Changing an antibody Fv against a DUF5659 protein

The target is a DUF5659 domain-containing protein from Candidatus Woesebacteria: MEKQTELFKTSDIKSSAYLLTEGISIVKIIKSDPQKVHFCFPNTPEVKNLLQRYWTNRASANPRLLFDNFDYLKGLIHRDYEI

The starting Fv, numbered sequentially along each chain, is: VH: EVQLVQSGPELKKPGASVKVSCKASGYTRTLPVNNWVRQAPGQGLEWMGWISFNTRILTYADDFKGRFVFSLDTSVSTAYLQISSLKAEDTAVYYCERDLIGSNWGQGTLVTVSS VL: DIQVTQSPSSLSASVGDRVTITCITSTDDDVTLNWYQQKPGKVPKLLISGTSYLRPGVPSRFSGSGSGTDFTLTISSLQPEDVATYYCLQDDGIPPTFGQGTKVEIK

In silico complex, binder last:
């Protein structure tokens, strides 16, 4: 089930939290610059559509899940590894 | 501390196949990605591509689209590189590297392809 | 894929000299570079990540800089233990690309 897919790369935490809330998985994280972490998501029509909705103020999401995902991403930025 | 242990050296004839393994021990990073890097004798480092444990999404560098296949066994935290239809020019050391703090590299696997 | 051109391919300098190695990328779109040191028979070691962030345990004589397409690794005072081949890696994640390497030797 290994699949070659183009990636969408972003450092924007809020839109990334929205993508997580809509069920999109992070493919990888780039932390080579600790002051500017990048999140990589699949660059699919679904993700493009979700981002369009987000940036045009038409997105809708469960607020508890959105805040939980935002906090999760903030945690990933500040931690470099898992125990 | 994460340690990456690769399978041992291989001596192969042209046309054969080889499968190199890279197993992590110790802690693993959140959303680990396994990178494969080739270094032919006396040559520089070549990034072959990567595969995500979390999503199984992968990317091959252009020169490695074809005979090179990445795969995973997540149950044992192991990544695989398979090379089919081996050619003499595939002779190299193959490294795995995971995108971890401190740049964790495996010890390398020498694959020698000779008639 | 992003291309990276590293120069020089080799250099020879005296202990105490300032050494500069350059990588030029084919695009300037949010590119950062990592710098690796590889001694003969050893695995590569990360010196600098994110263009300028010195990794823990790496001597302070190593520094990195750059923006846009032009990036440099500087060794402010070359030491005998710095004899190695140095590689840059652009790490935008799609996919990473190594420079060709720079072999550094002592005169």
């Amino acid at each position: 089930m290994e699949k070659q897919t183009e990636l969408f790369k972003t450092s924007d935490i809020k839109s990334s939290a929205y993508l997580l809330t809509e069920g999109i998985s992070i493919v990888k994280i780039i932390k080579s610059d600790p002051q500017k972490v990048h999140f990589c998501f699949p660059n699919t029509p679904e993700v493009k559509n979700l981002l369009q909705r987000y940036w045009t103020n038409r997105a809708s999401a469960n607020p508890r899940l959105l805040f939980d995902n935002f906090d999760y991403l903030k945690g990933l930025i500040h931690r470099d590894y898992e125990i | 501390e994460v340690q990456l242990v690769q399978s041992g050296p291989e001596l192969k004839k042209p046309g054969a196949s080889v499968k190199v393994s890279c197993k992590a021990s110790g802690y693993t990073r959140t959303l680990p990605v396994n990178n494969w890097v080739r270094q032919a004798p006396g040559q520089g480092l070549e990034w072959m591509g990567w595969i995500s444990f979390n999503t199984r999404i992968l990317t091959y560098a252009d020169d490695f689209k074809g005979r090179f296949v990445f795969s995973l066994d997540t149950s044992v935290s192991t990544a695989y590189l398979q090379i089919s239809s081996l050619k003499a020019e595939d002779t190299a050391v193959y490294y795995c590297e995971r995108d971890l703090i401190g740049s964790n590299w495996g010890q390398g696997t020498l694959v020698t392809v000779s008639s | 894929d992003i291309q990276v051109t590293q120069s020089p391919s080799s250099l020879s300098a005296s202990v105490g000299d300032r050494v500069t190695i350059t990588c030029i990328t084919s695009t300037d779109d949010d590119v950062t570079l990592n710098w690796y040191q590889q001694k003969p028979g050893k695995v590569p070691k990360l010196l600098i990540s994110g263009t300028s962030y010195l990794r823990p345990g790496v001597p302070s004589r190593f520094s990195g800089s750059g923006s846009g397409t032009d990036f440099t690794l500087t060794i402010s005072s070359l030491q005998p233990e710095d004899v190695a081949t140095y590689y840059c890696l652009q790490d935008d994640g799609i996919p990473p690309t190594f420079g060709q390497g720079t072999k550094v030797e002592i005169k």

All structures and binding changes here are computed predictions, not measurements.

What is the binding outcome of heavy-chain T30E, S52G and I57T with light-chain G93D?

Prediction: a reduction. In CDR-H2, S52 hydrogen-bonds to the backbone of target V27, while I57 rests against target T5, V27 and P42. Glycine removes the hydroxyl and threonine offers less nonpolar surface, so either could matter. The other positions had no steady contact. The variant has no reliable pose, and the parent sequence stays.

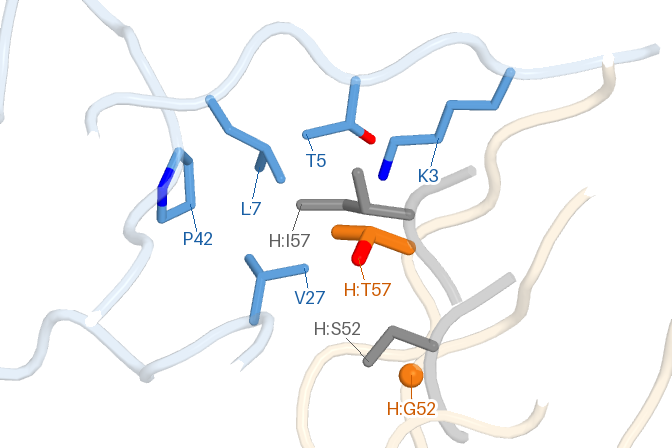
Heavy-chain I57T and S52G near target T5, V27 and P42, with old side chains gray, new ones orange and target residues blue. In every panel, a dashed line is a polar contact in that particular model; the text counts only contacts that most of the models share.

True or false: with heavy-chain W50Y and R56V, the Fv binds less tightly than the parent sequence.

Prediction: true, far less tightly. W50 lies across target L7, V27 and K28, and tyrosine has a smaller ring to cover them. R56 forms a salt bridge with target E2, which valine cannot, and a backbone hydrogen bond with target K3. With no dependable pose, the cause is uncertain. Both changes are dropped.

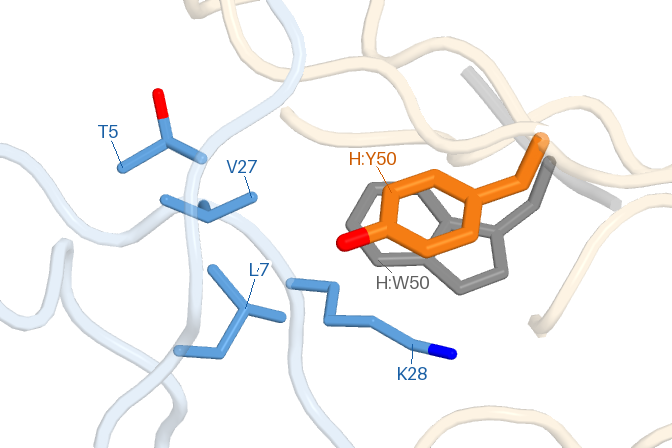
Heavy-chain W50Y near target L7, V27 and K28, laid onto the parent's pose.

What happens to binding with heavy-chain R56G and light-chain G93A?

Prediction: it deteriorates sharply. Glycine removes the charge that pairs with target E2 and may loosen CDR-H2, while light-chain G93 had no steady contact to lose. No clear pose emerges. Two large drops now share the replacement of R56, though neither isolates it. The parent sequence stands.

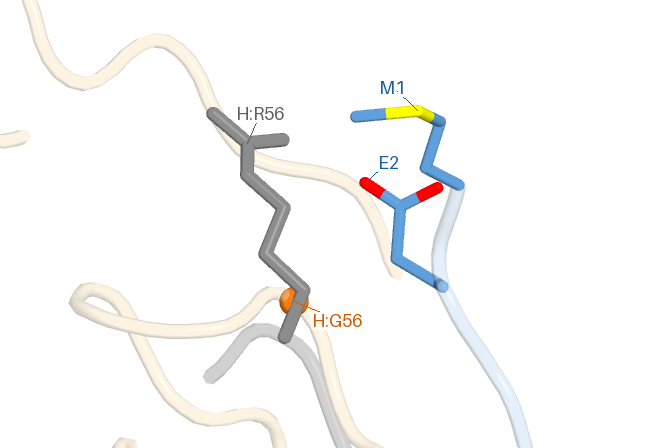
Heavy-chain R56G near target M1 and E2, laid onto the parent's pose.

True or false: heavy-chain I51Y would boost affinity.

Prediction: false, affinity goes down. I51 sits against target E2, and the tyrosine variant settles into no trustworthy pose. This position usually helps support CDR-H2, so a bulky ring may disturb the loop. The isoleucine stays.

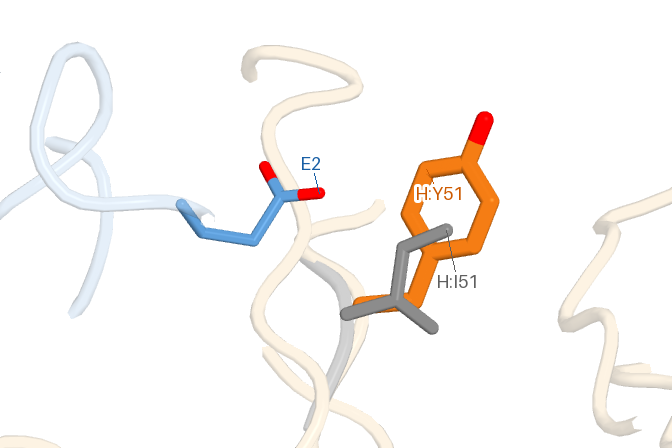
Heavy-chain I51Y beside target E2.

After heavy-chain I57N and T59L, does binding go down?

Prediction: yes, it does. Asparagine puts a polar amide where I57 meets target T5, V27 and P42, while T59 only grazed target Q4 and T5. The new pose is uncertain, but both polar replacements of I57 have accompanied a decline, suggesting that this patch prefers hydrocarbon. Neither change is kept.

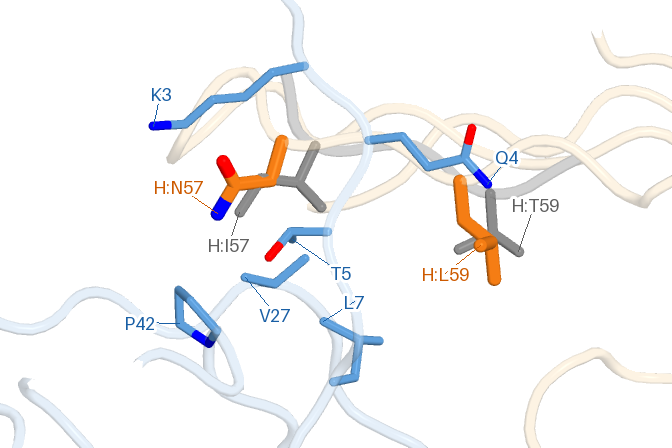
Heavy-chain I57N and T59L near target Q4, T5, V27 and P42.

How does binding fare with heavy-chain V33Q and light-chain I94W?

Prediction: it weakens. V33, in CDR-H1, leans on target K28, and I94, in CDR-L3, on target L7. Both replacements are larger and may crowd this target strand, although there is no reliable pose to confirm that. The parent sequence is unchanged.

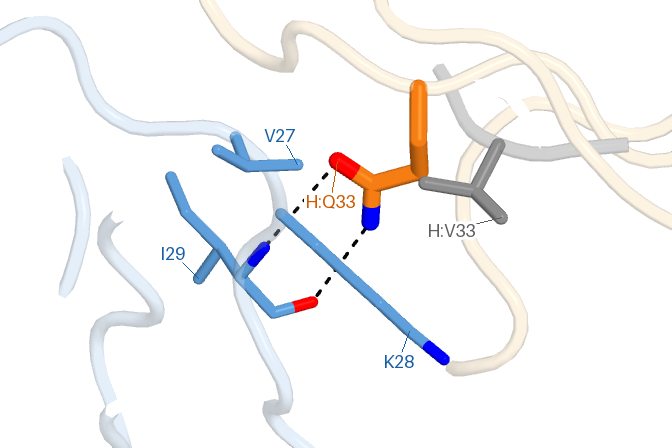
Heavy-chain V33Q near target V27, K28 and I29.

True or false: light-chain P95Y binds less tightly than the parent sequence.

Prediction: false, it binds more tightly. The CDR-L3 proline had no steady contact, whereas tyrosine hydrogen-bonds to target Q4. Light-chain D30 gains a salt bridge with target K9, and the light-chain G93 backbone bonds to target K28, perhaps because the loop is freer without proline. Heavy-chain I51 and R56 let go of the target's N-terminus, so those contacts appear dispensable here. This becomes the parent sequence.

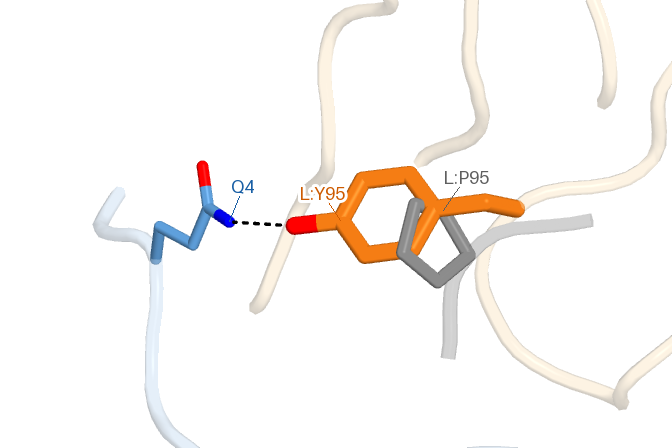
Light-chain P95Y beside target Q4.

What do heavy-chain R29S and I101S do to binding?

Prediction: it improves. R29 pressed against target R79, and serine withdraws from that contact, plausibly relieving repulsion between positive charges. In CDR-H3, position 101 trades contact with target K31 and Y81 for target S32. Heavy-chain I51 and R56 also recover their hold on target E2. The credit cannot be divided, and both serines carry forward.

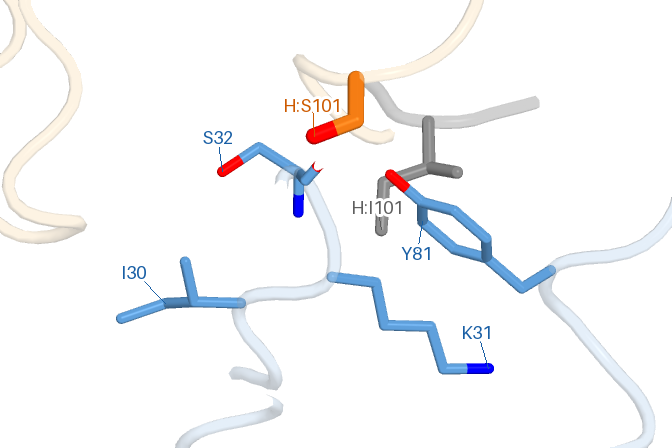
Heavy-chain I101S near target K31, S32 and Y81.

True or false: heavy-chain P32Y with light-chain G93A, I94T and P96L would raise affinity.

Prediction: true, affinity rises. A93 keeps the backbone bond to target K28 and adds contact with target K9. Where I94 lay against target L7, threonine hydrogen-bonds to that residue's backbone and touches target E6. L96 only brushes target K28, and heavy-chain position 32 still has no steady contact.

The pose shifts: light-chain D30 adds a backbone bond to target K9, while heavy-chain W50 leaves target K28 and R56 leaves target E2. A closer CDR-L3 fit may explain the gain, and G93A is evidently tolerated in this setting. All four changes enter the parent sequence.

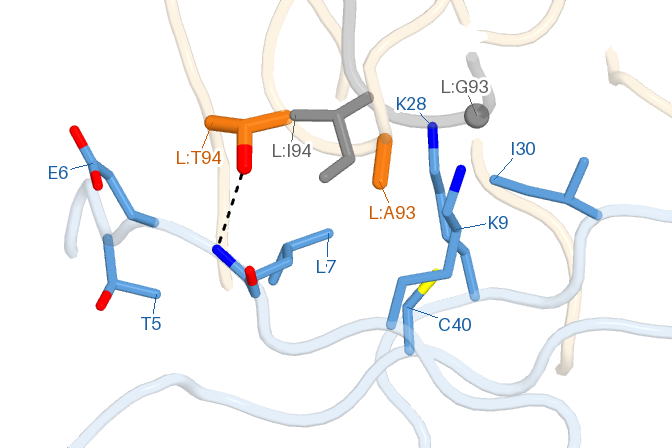
Light-chain G93A and I94T near target E6, L7, K9 and K28.

Does binding fall after heavy-chain S29Y, N54L, L100S and S101T?

Prediction: no, it stays about level. Y29 gains a hydrogen bond to target R79, S100 pairs backbones with target K31, and light-chain D91 forms a salt bridge with target K28. However, leucine loses the bond from N54 to the target I26 backbone, and position 101 swaps a hydrogen bond with target D80 for contact with target K31. Gains and losses may cancel. The parent sequence stays.

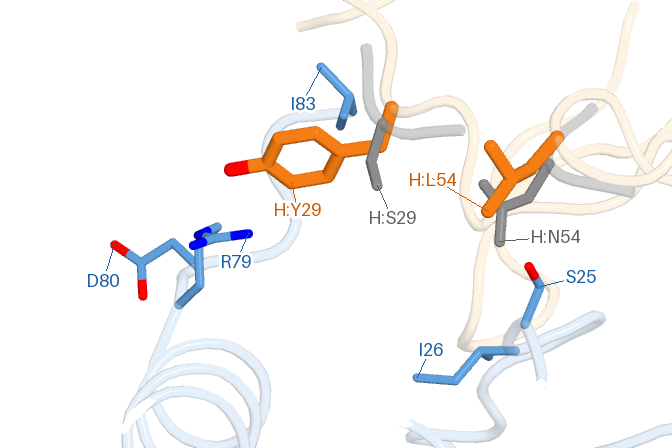
Heavy-chain S29Y and N54L near target S25, I26 and R79.

What is the outcome of light-chain T32D and S52T?

Prediction: no meaningful shift in binding. In CDR-L1, T32 skims target K9 and S32, and aspartate merely skims target I30 and S32. Position 52 has no steady contact either way, so little changes at the interface. Neither change is adopted.

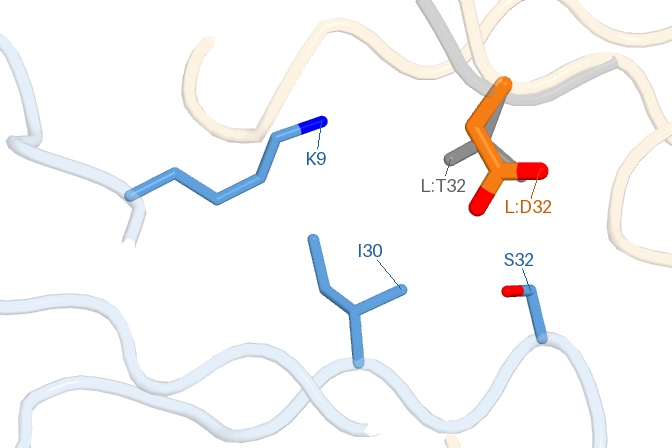
Light-chain T32D near target K9, I30 and S32.

True or false: heavy-chain Y27F and S29R with light-chain R55E and T94F loosen binding.

Prediction: true, by a large margin. F94 spreads over target T5, E6 and L7 but lacks threonine's hydrogen bond, and light-chain A93 loses contact with target K9. Both aromatics tried at 94 have accompanied declines, hinting that bulk fits poorly. R29 now meets target Y81 and I83, F27 grazes target I83, and E55 gives up faint contact with target K31 and S32. The set is discarded.

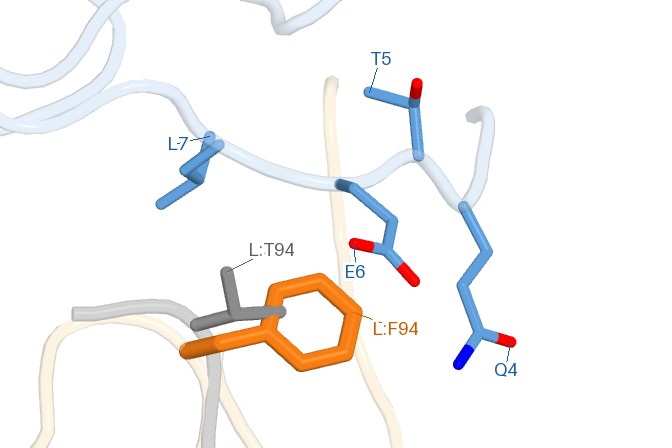
Light-chain T94F near target T5, E6 and L7.

What happens with heavy-chain Y32P and S101I plus light-chain A93G and Y95P?

Prediction: binding deteriorates greatly. All four restore starting residues. G93 loses alanine's contact with target K9 and its backbone bond to target K28, P95 gives up a slight touch on target Q4, and light-chain T94 loses its bond to target L7. I101 exchanges the target D80 hydrogen bond for contact with target I83, while P32 stays out of contact. Despite gains elsewhere, including a salt bridge from light-chain D92 to target K9, the CDR-L3 residues seem to work best together. The parent sequence holds.

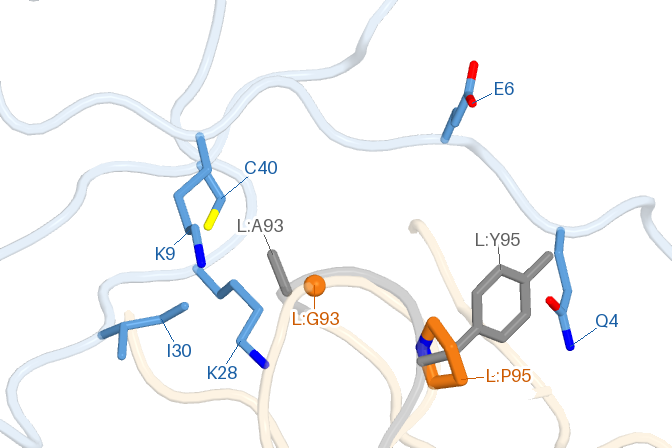
Light-chain A93G and Y95P near target Q4, K9 and K28.

True or false: heavy-chain Y32V and L58T with light-chain V31I and T32D would boost affinity.

Prediction: true, affinity goes up. Light-chain D32 now hydrogen-bonds to target S32, though the same change brought no gain alongside S52T. V32 just reaches target V27, and I31 has no steady contact. T58 gives up leucine's packing along target E2 to Q4 and its backbone bond to target K3, and heavy-chain I57 leaves target V27. The contacts do not readily explain the gain. All four changes are kept.

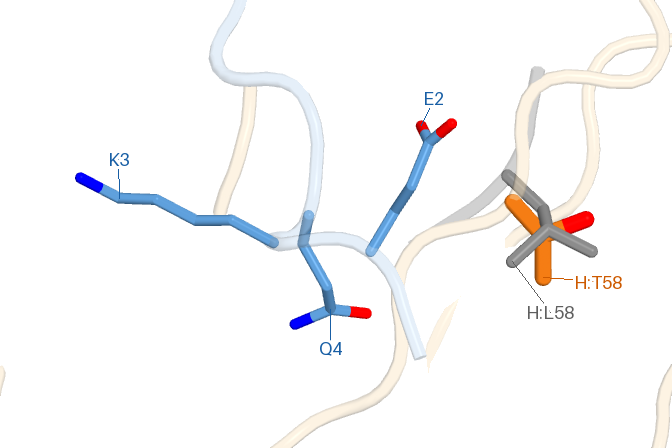
Heavy-chain L58T near target E2, K3 and Q4.

After heavy-chain I57T with light-chain D30E, G50N and Y53F, does binding go down?

Prediction: yes, it drops. The longer E30 loses both the salt bridge and the backbone bond to target K9, and position 57 moves from target P42 to T5. N50 meets target D33 where glycine grazed target S32, and F53 keeps tyrosine's contact with target P34. The losses at 30 and 57 are the likeliest causes, and nothing is carried forward.

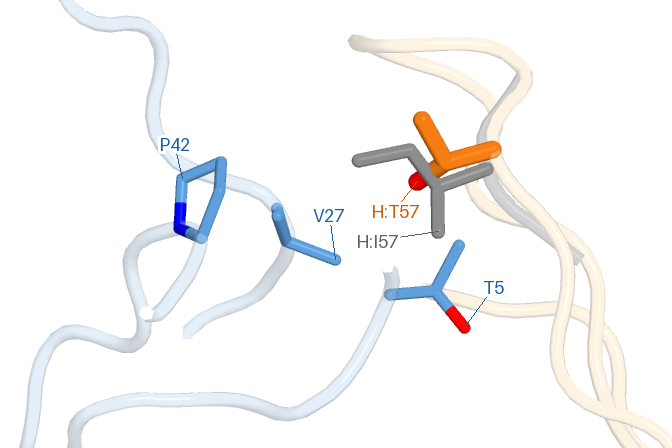
Heavy-chain I57T near target T5, V27 and P42.

The best design, predicted to bind far better than the start, carries heavy-chain R29S, P32V, L58T and I101S and light-chain V31I, T32D, G93A, I94T, P95Y and P96L: VH: EVQLVQSGPELKKPGASVKVSCKASGYTSTLVVNNWVRQAPGQGLEWMGWISFNTRITTYADDFKGRFVFSLDTSVSTAYLQISSLKAEDTAVYYCERDLSGSNWGQGTLVTVSS VL: DIQVTQSPSSLSASVGDRVTITCITSTDDDIDLNWYQQKPGKVPKLLISGTSYLRPGVPSRFSGSGSGTDFTLTISSLQPEDVATYYCLQDDATYLTFGQGTKVEIK

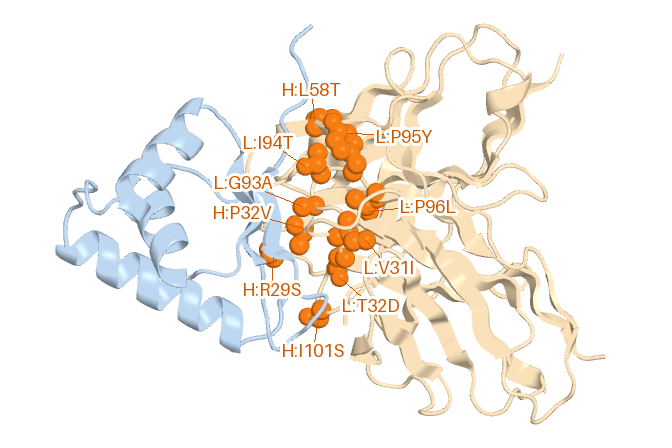
The final complex, with the target pale blue, the binder pale orange and changed side chains as orange spheres.

The predictions favor a nonpolar heavy-chain surface over the target's strands: L31 against target I26, I29 and L76, V33 against target K28, W50 across target L7 and V27, and I57 on target P42. Beside these, the small polar side chains of heavy-chain S52 and N54 bond to the backbone of target V27 and I26.

On the light chain, they favor aspartate at 30 for target K9, the polar D32 and S49 for target S32, and a ring at 53 over target P34. CDR-L3 does best with compact A93 and T94, which bond to target K28 and L7, followed by tyrosine in place of proline at 95, the only gain traced to a single change.

The predictions argue against tyrosine at heavy-chain 51. More tentatively, since these changes came in groups, they suggest avoiding arginine at heavy-chain 29, valine or glycine at heavy-chain 56, polar residues at heavy-chain 57, glutamate at light-chain 30 and aromatics at light-chain 94.